# Mutating a nanobody against ketohydroxyglutarate aldolase

Target, ketohydroxyglutarate aldolase from Pseudomonadota (possibly a single domain): MNRVNVAVAVAEDARDCIYEVAAACRAVGLDHTATLTSVGVLTGSVEFATLAKLWAIPGVLAVEFERGFQS

Starting nanobody: EVQLLESGGGEVQPGGSLRLSCAASGFTDRVVGSHWYRQAPGKQREWVSTILEDGTTLYASSVKGRFTISRDNAKNTLYLQMSSLRAEDTAVYYCAKKTLGPGGTTVAIYWGQGTLVTVKP

Here is the predicted structure of the unmutated complex.
Amino acid sequence: MNRVNVAVAVAEDARDCIYEVAAACRAVGLDHTATLTSVGVLTGSVEFATLAKLWAIPGVLAVEFERGFQS
Amino acid sequence: EVQLLESGGGEVQPGGSLRLSCAASGFTDRVVGSHWYRQAPGKQREWVSTILEDGTTLYASSVKGRFTISRDNAKNTLYLQMSSLRAEDTAVYYCAKKTLGPGGTTVAIYWGQGTLVTVKP
Repeated sequence: MNRVNVAVAVAEDARDCIYEVAAACRAVGLDHTATLTSVGVLTGSVEFATLAKLWAIPGVLAVEFERGFQS
Repeated sequence: EVQLLESGGGEVQPGGSLRLSCAASGFTDRVVGSHWYRQAPGKQREWVSTILEDGTTLYASSVKGRFTISRDNAKNTLYLQMSSLRAEDTAVYYCAKKTLGPGGTTVAIYWGQGTLVTVKP
């Protein structure tokens, strides 16, 4: 429906636990595509409404998502 | 003004227990997650535990089974019950809260000033 592609940046102090962060993200609805361990990023897609839950996950520094560019 | 104030730190023997508190005030945005972090001298800050808006609790593997996060929403207070303390638990402990602003697009994280826990050998 309103799914968006996301990149979840994992905080430096949580990179040792990146697999736990990934599991928590999947539990709240991340359709997890890849874990980029060298840069600490989880990629995938979520419903737009789930963005708040991803942000709340421990170890998440930022949630970047694809938005339409109109200017 | 948003404030987070930790308390309850101190010196304790190995195997001992402490309860940390984090009093919150001034929050007007939705708090979506409440967290404990710690930082030992010369080390990076490390996530310890989280309680989500719906009450779900999460723990780092290094503290699972020994620490319990909880909250009292009526008092706007976050707790960390620490037991079976070890020397490696010595650190400054910080509470943090993540918020989501109106419209769901403005995000922020707020930090307390820290409380020192020392586990003496």

Numbering runs sequentially along each chain, not by an antibody scheme. In the starting model, the nanobody covered target A52, W55, A56 and P58. Its K98 hydrogen-bonded to the target backbone at W55, I57 and V60, and its R45 formed a salt bridge with target D13.

Every structure and outcome here came from computation, and none from an assay. All mutations were in the binder, each design being built on the current lead.

## 1. V32N/G33R

In CDR1, V32 rested against target A56, which G33 only grazed. The pair was predicted to be harmful, and no reliable pose emerged. Added polarity or bulk may have suited this small nonpolar spot poorly.

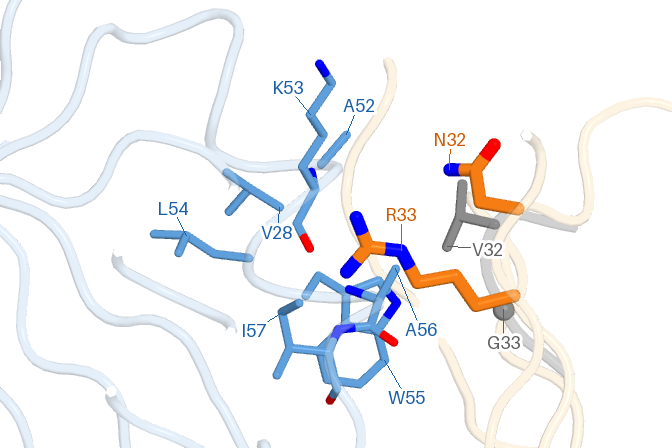
V32N/G33R overlaid on the earlier pose near target A52, W55 and A56, with old side chains gray, new ones orange and target residues blue. Dashes in these pictures mark polar contacts in a single prediction; the discussion ignores those that don't recur across predictions.

## 2. A108D

A108 in CDR3 brushed target W55. Predicted affinity fell, and the binder could not be placed with confidence. A carboxylate beside the indole may have been costly to desolvate.

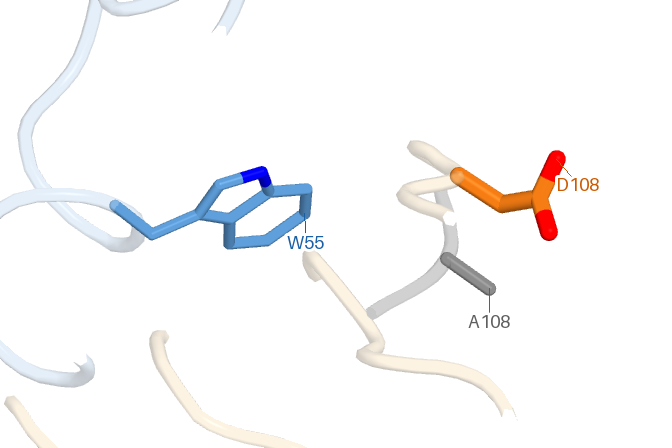
A108D beside target W55.

## 3. V32M/A108M

V32 lay against target A56, and A108 at the edge of target W55. The two methionines lowered predicted affinity. With the pose uncertain, the contacts offered no explanation.

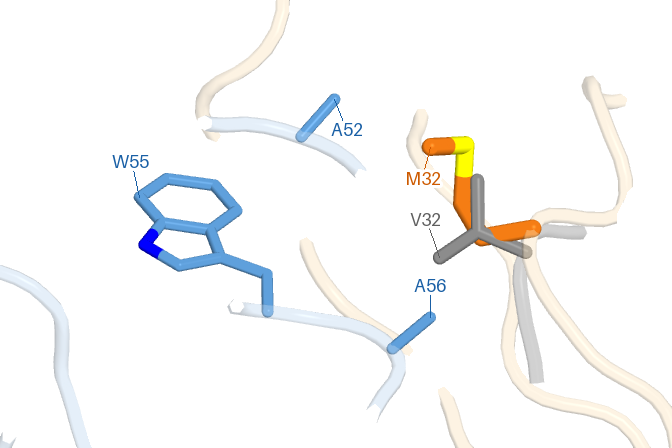
V32M near target A52, W55 and A56.

## 4. T50N/V107L

T50 in CDR2 contacted target P58, while V107 in CDR3 leaned on target W55. This design was predicted to be harmful and had no dependable pose. Either mutation could have disturbed a close fit.

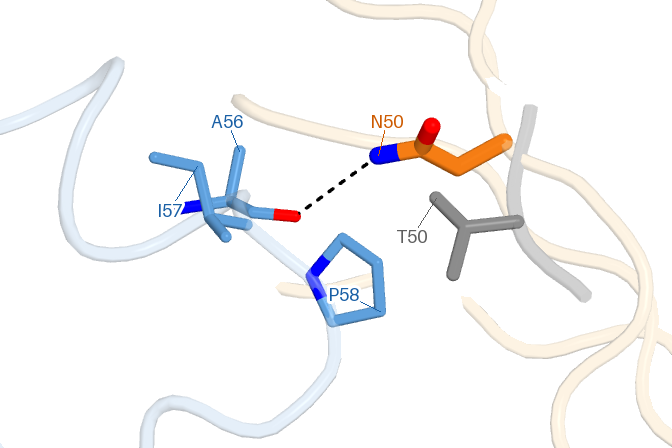
T50N near target A56, I57 and P58.

## 5. T56D/V107A

T56 in CDR2 had no lasting target contact, and V107 touched target W55. Predicted affinity rose, making this the current lead.

Binder D56 formed a salt bridge with target K53, and A107 still reached target W55. Binder L52 lost contact with target A56, and binder K98 lost its bond to target I57. Charge pairing plausibly drove the gain, though neither mutation was tested alone.

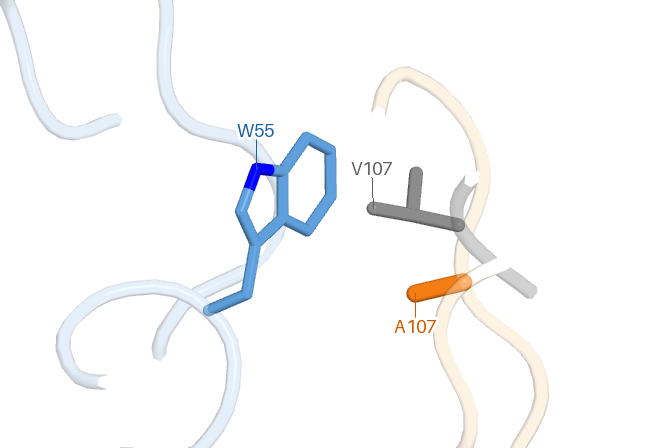
V107A beside target W55.

## 6. D54F/L100Y

In the current lead, binder D54 made a salt bridge with target K53, and binder L100 sat against target A52 and W55. Predicted affinity fell steeply, leaving no trustworthy pose. The lost charge, crowding by the new rings, or both could have been responsible.

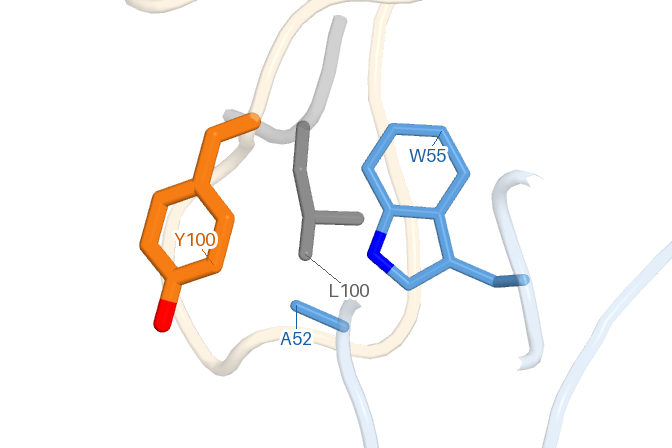
L100Y near target A52 and W55.

## 7. L52F

L52 in CDR2 rested on target K53. Phenylalanine was predicted to be helpful and was carried forward.

The ring nestled against target V28, K53, A56 and I57, probably filling a largely nonpolar hollow better than leucine. Binder V32 and H35 picked up target W55 and A56, respectively. Binder K98 regained its bond to target I57 but stopped packing against W55, and binder L100 left target A52.

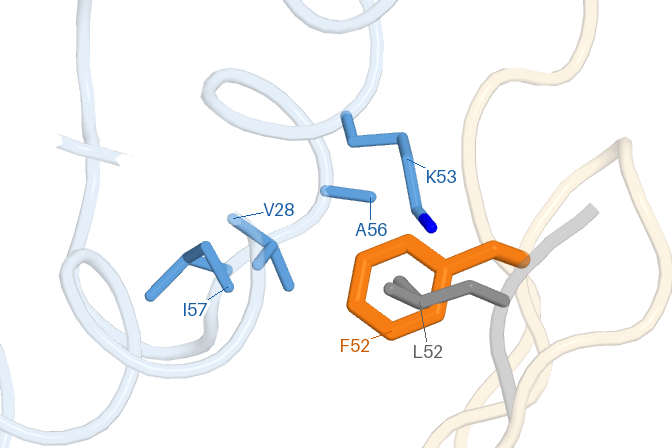
L52F among target V28, K53, A56 and I57.

## 8. F52D/T106F

F52 occupied that hollow, and T106 in CDR3 touched target L61. The combination was predicted to be very harmful, with no settled pose. Burying a carboxylate among nonpolar groups was a likely cost, although T106F may have contributed.

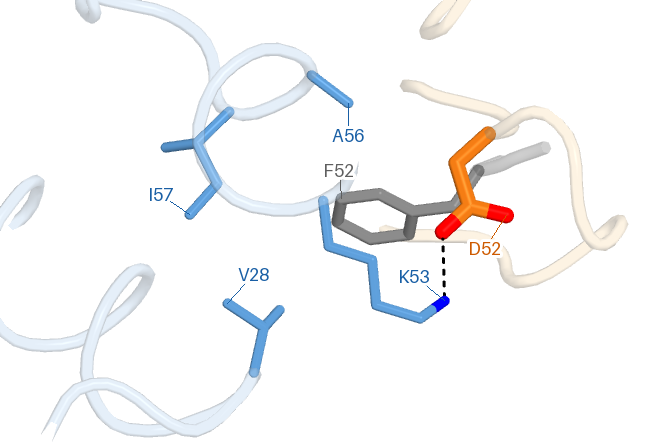
F52D among target V28, K53, A56 and I57.

## 9. F52A/T106M

The same positions changed again, F52 in the hollow and T106 beside target L61. A large fall in predicted affinity followed, and the pose was unresolved. Alanine presumably left the hollow unfilled, but its effect could not be separated from the methionine's.

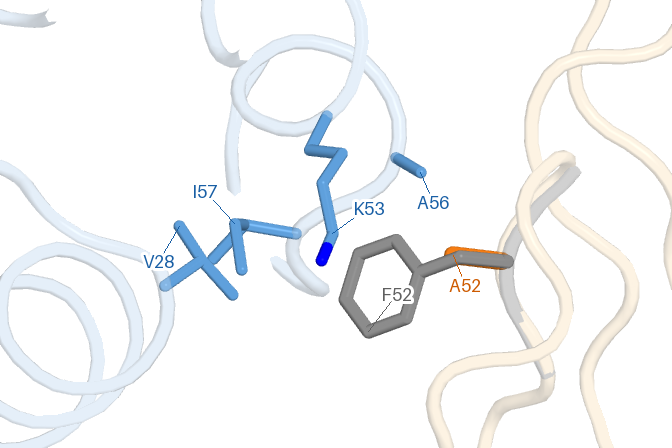
F52A overlaid on the earlier pose near target V28, K53, A56 and I57.

## 10. T105R/T106S

T105 in CDR3 hydrogen-bonded to target W55, V63 and E64 and lay against E64, while T106 contacted target L61. Predicted affinity rose, and this design became the current lead.

Binder R105 rested against target F65 and bonded to its backbone, whereas S106 only skimmed target W55. The backbone of binder G104 now bonded to target W55, and the shifts at binder V32, H35, K98 and L100 from design 7 reversed. Arginine's reach to the target strand may have helped, as may the room freed by serine.

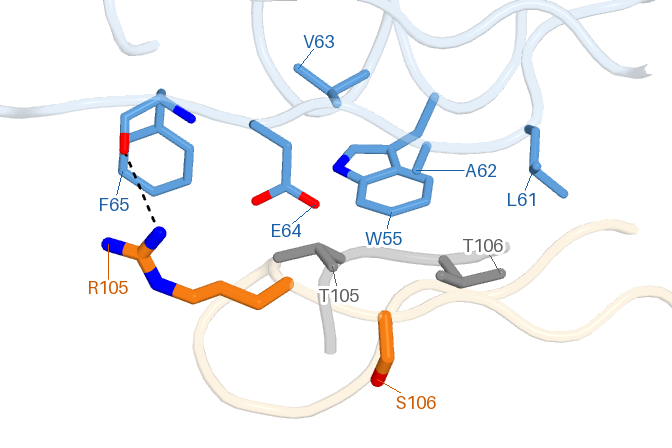
T105R/T106S near target W55 and L61 through F65.

## 11. G33N/D54N

G33 lightly touched target A56, and D54 paired with target K53. Predicted affinity dropped sharply, without a reliable pose. Asparagine keeps aspartate's size but not its charge, so losing the salt bridge may have mattered. However, a side chain at binder position 33 might also have been too large.

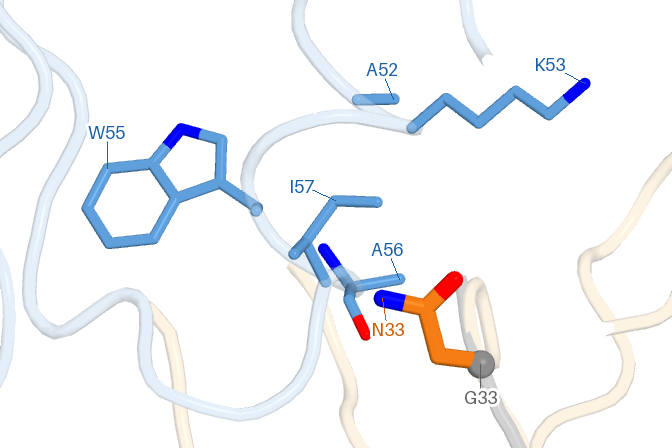
G33N overlaid on the earlier pose near target A52, W55 and A56.

## 12. R30Y/S106R

R30 in CDR1 grazed target A52, as S106 did target W55. Together the mutations were predicted to be harmful.

Y30 remained peripheral, and R106 reached target L61. Binder V32, H35 and K98 gained contacts around target W55 and A56, but binder K98 lost its packing against W55, G104 its bond to W55, and L100 its contact with target A52. The arginine may have unseated CDR3.

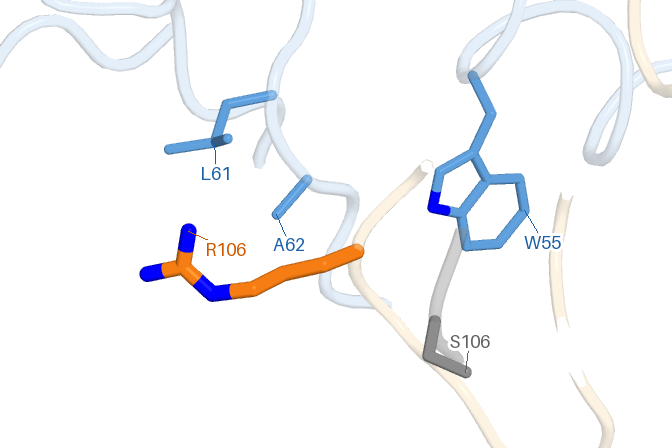
S106R near target W55, L61 and A62.

## 13. V32F/K98F

V32 contacted target A52 and W55's neighbor A56. K98 in CDR3 lay against target W55 and bonded to the backbone of W55 and V60. The pair was predicted to be strongly harmful, and no clear pose emerged. A phenyl ring cannot donate lysine's hydrogen bonds, though crowding at binder position 32 was also possible.

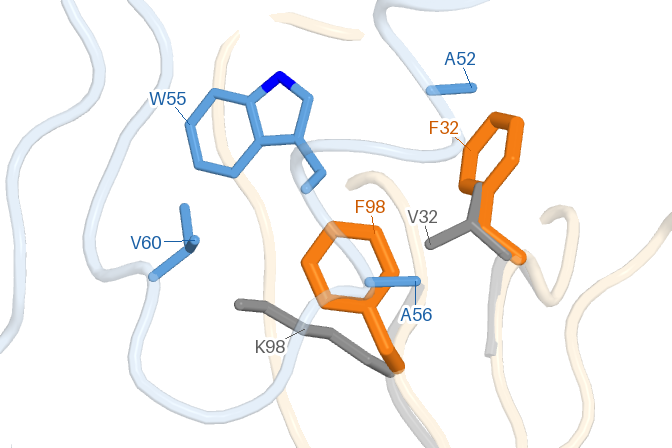
V32F/K98F overlaid on the earlier pose near target A52, W55, A56 and V60.

## 14. K98I/A107W

K98 bonded to the target backbone, and both it and A107 touched target W55. Predicted affinity fell far below that of the current lead.

I98 contacted target A56 without those bonds, while W107 stayed on target W55. Binder D54 and L58 gained packing, but binder D56 lost its packing against target K53, G104 its bond to target W55, and R105 its packing against target F65. The missing amine was a plausible cause, as was tryptophan's bulk.

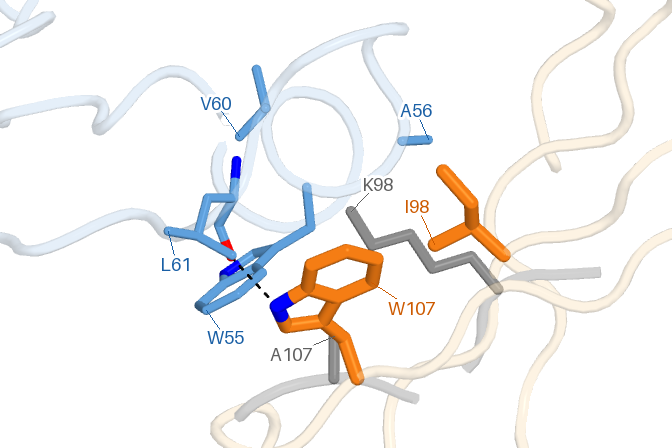
K98I/A107W near target W55, A56, V60 and L61.

## 15. F52L

F52 contacted target V28, K53, A56 and I57. Restoring leucine lowered predicted affinity. L52 merely brushed target V28 and A56, and binder D56 no longer packed against target K53. This isolated reversal supported the idea that the hollow needed the larger side chain.

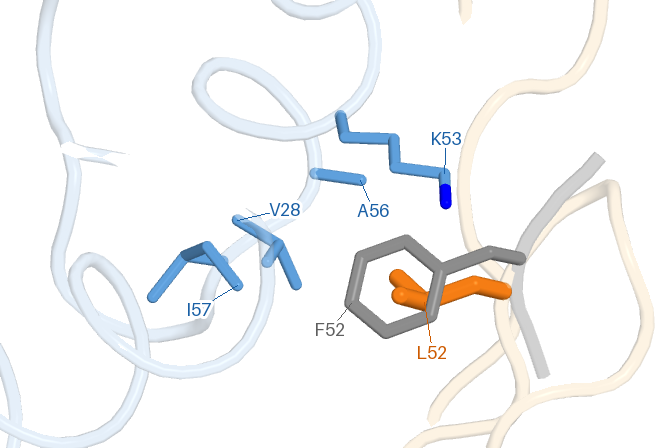
F52L among target V28, K53, A56 and I57.

## 16. L58E/R105F

L58 in CDR2 skimmed target A24, I57 and P58, while R105 engaged target F65. The design was predicted to be harmful.

The pose shifted, and neither new residue held a stable contact. Binder R45 paired with target D13, and binder T50 and K98 gained packing, but binder D56 lost packing and G104 its hydrogen bond. Losing the link to target F65 may have outweighed the gains, though E58 could also have hurt.

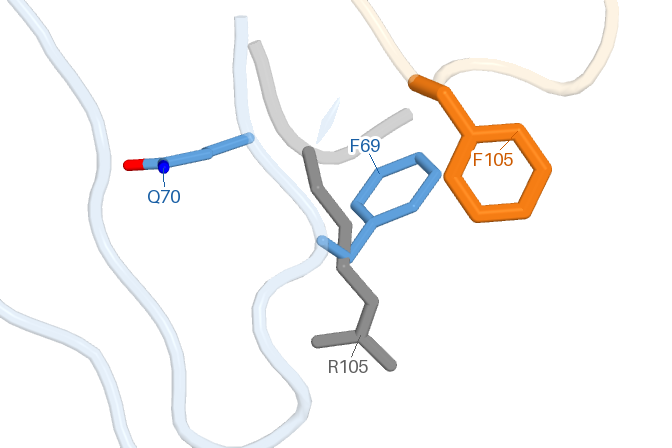
R105F near target F69 and Q70, with the old binder overlaid on the new pose.

## 17. L58F/R105I

Again, L58 lay loosely by target A24, I57 and P58, and R105 bonded to target F65. Predicted affinity fell.

F58 settled against target A24, A27 and V28, and binder T50 and K98 gained contacts. However, I105 found no steady partner, and binder G104 lost its bond to target W55. Removing the arginine may have masked any benefit from F58.

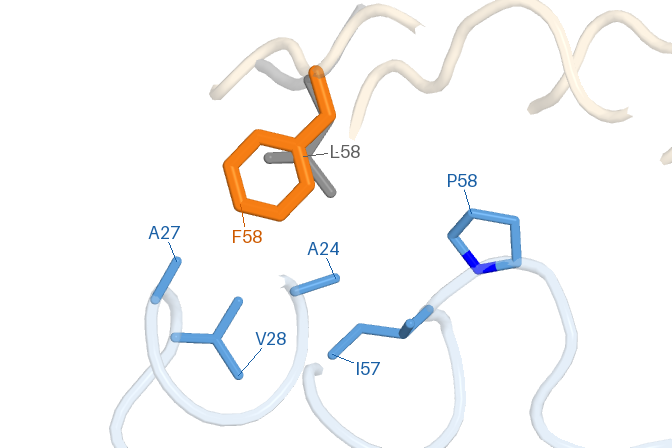
L58F near target A24, A27, V28, I57 and P58.

## The final design

Design 10 was best overall, carrying L52F/T56D/T105R/T106S/V107A. Its predicted affinity was far above the starting nanobody's, and its interface was modelled with moderate confidence.

Final sequence: EVQLLESGGGEVQPGGSLRLSCAASGFTDRVVGSHWYRQAPGKQREWVSTIFEDGDTLYASSVKGRFTISRDNAKNTLYLQMSSLRAEDTAVYYCAKKTLGPGGRSAAIYWGQGTLVTVKP

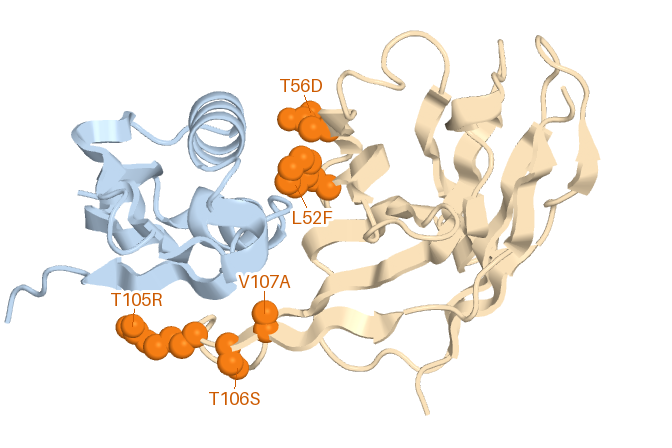
The final complex, with the target pale blue, the binder pale orange and side chains that differ from the start as orange spheres.

## What the target wants from a binder

The predictions most clearly favored a large nonpolar ring at binder position 52, facing target V28, K53, A56 and I57. Phenylalanine beat leucine there in both directions as a single mutation.

Other preferences rested on paired mutations and were less certain. The models favored aspartates at binder positions 54 and 56 beside target K53, lysine at 98 to bond with the target backbone at W55 and V60, and arginine at 105 to reach target F65. Binder V32, L100 and A107 supplied nonpolar contacts around target A52, W55 and A56, while binder W47 covered target P58.

The predictions argued against shrinking binder F52, removing the charges at 54, 98 or 105, or placing aspartate at 108. Designs that enlarged binder positions 32, 33, 106 or 107 also fared worse, suggesting that side chains there should stay compact.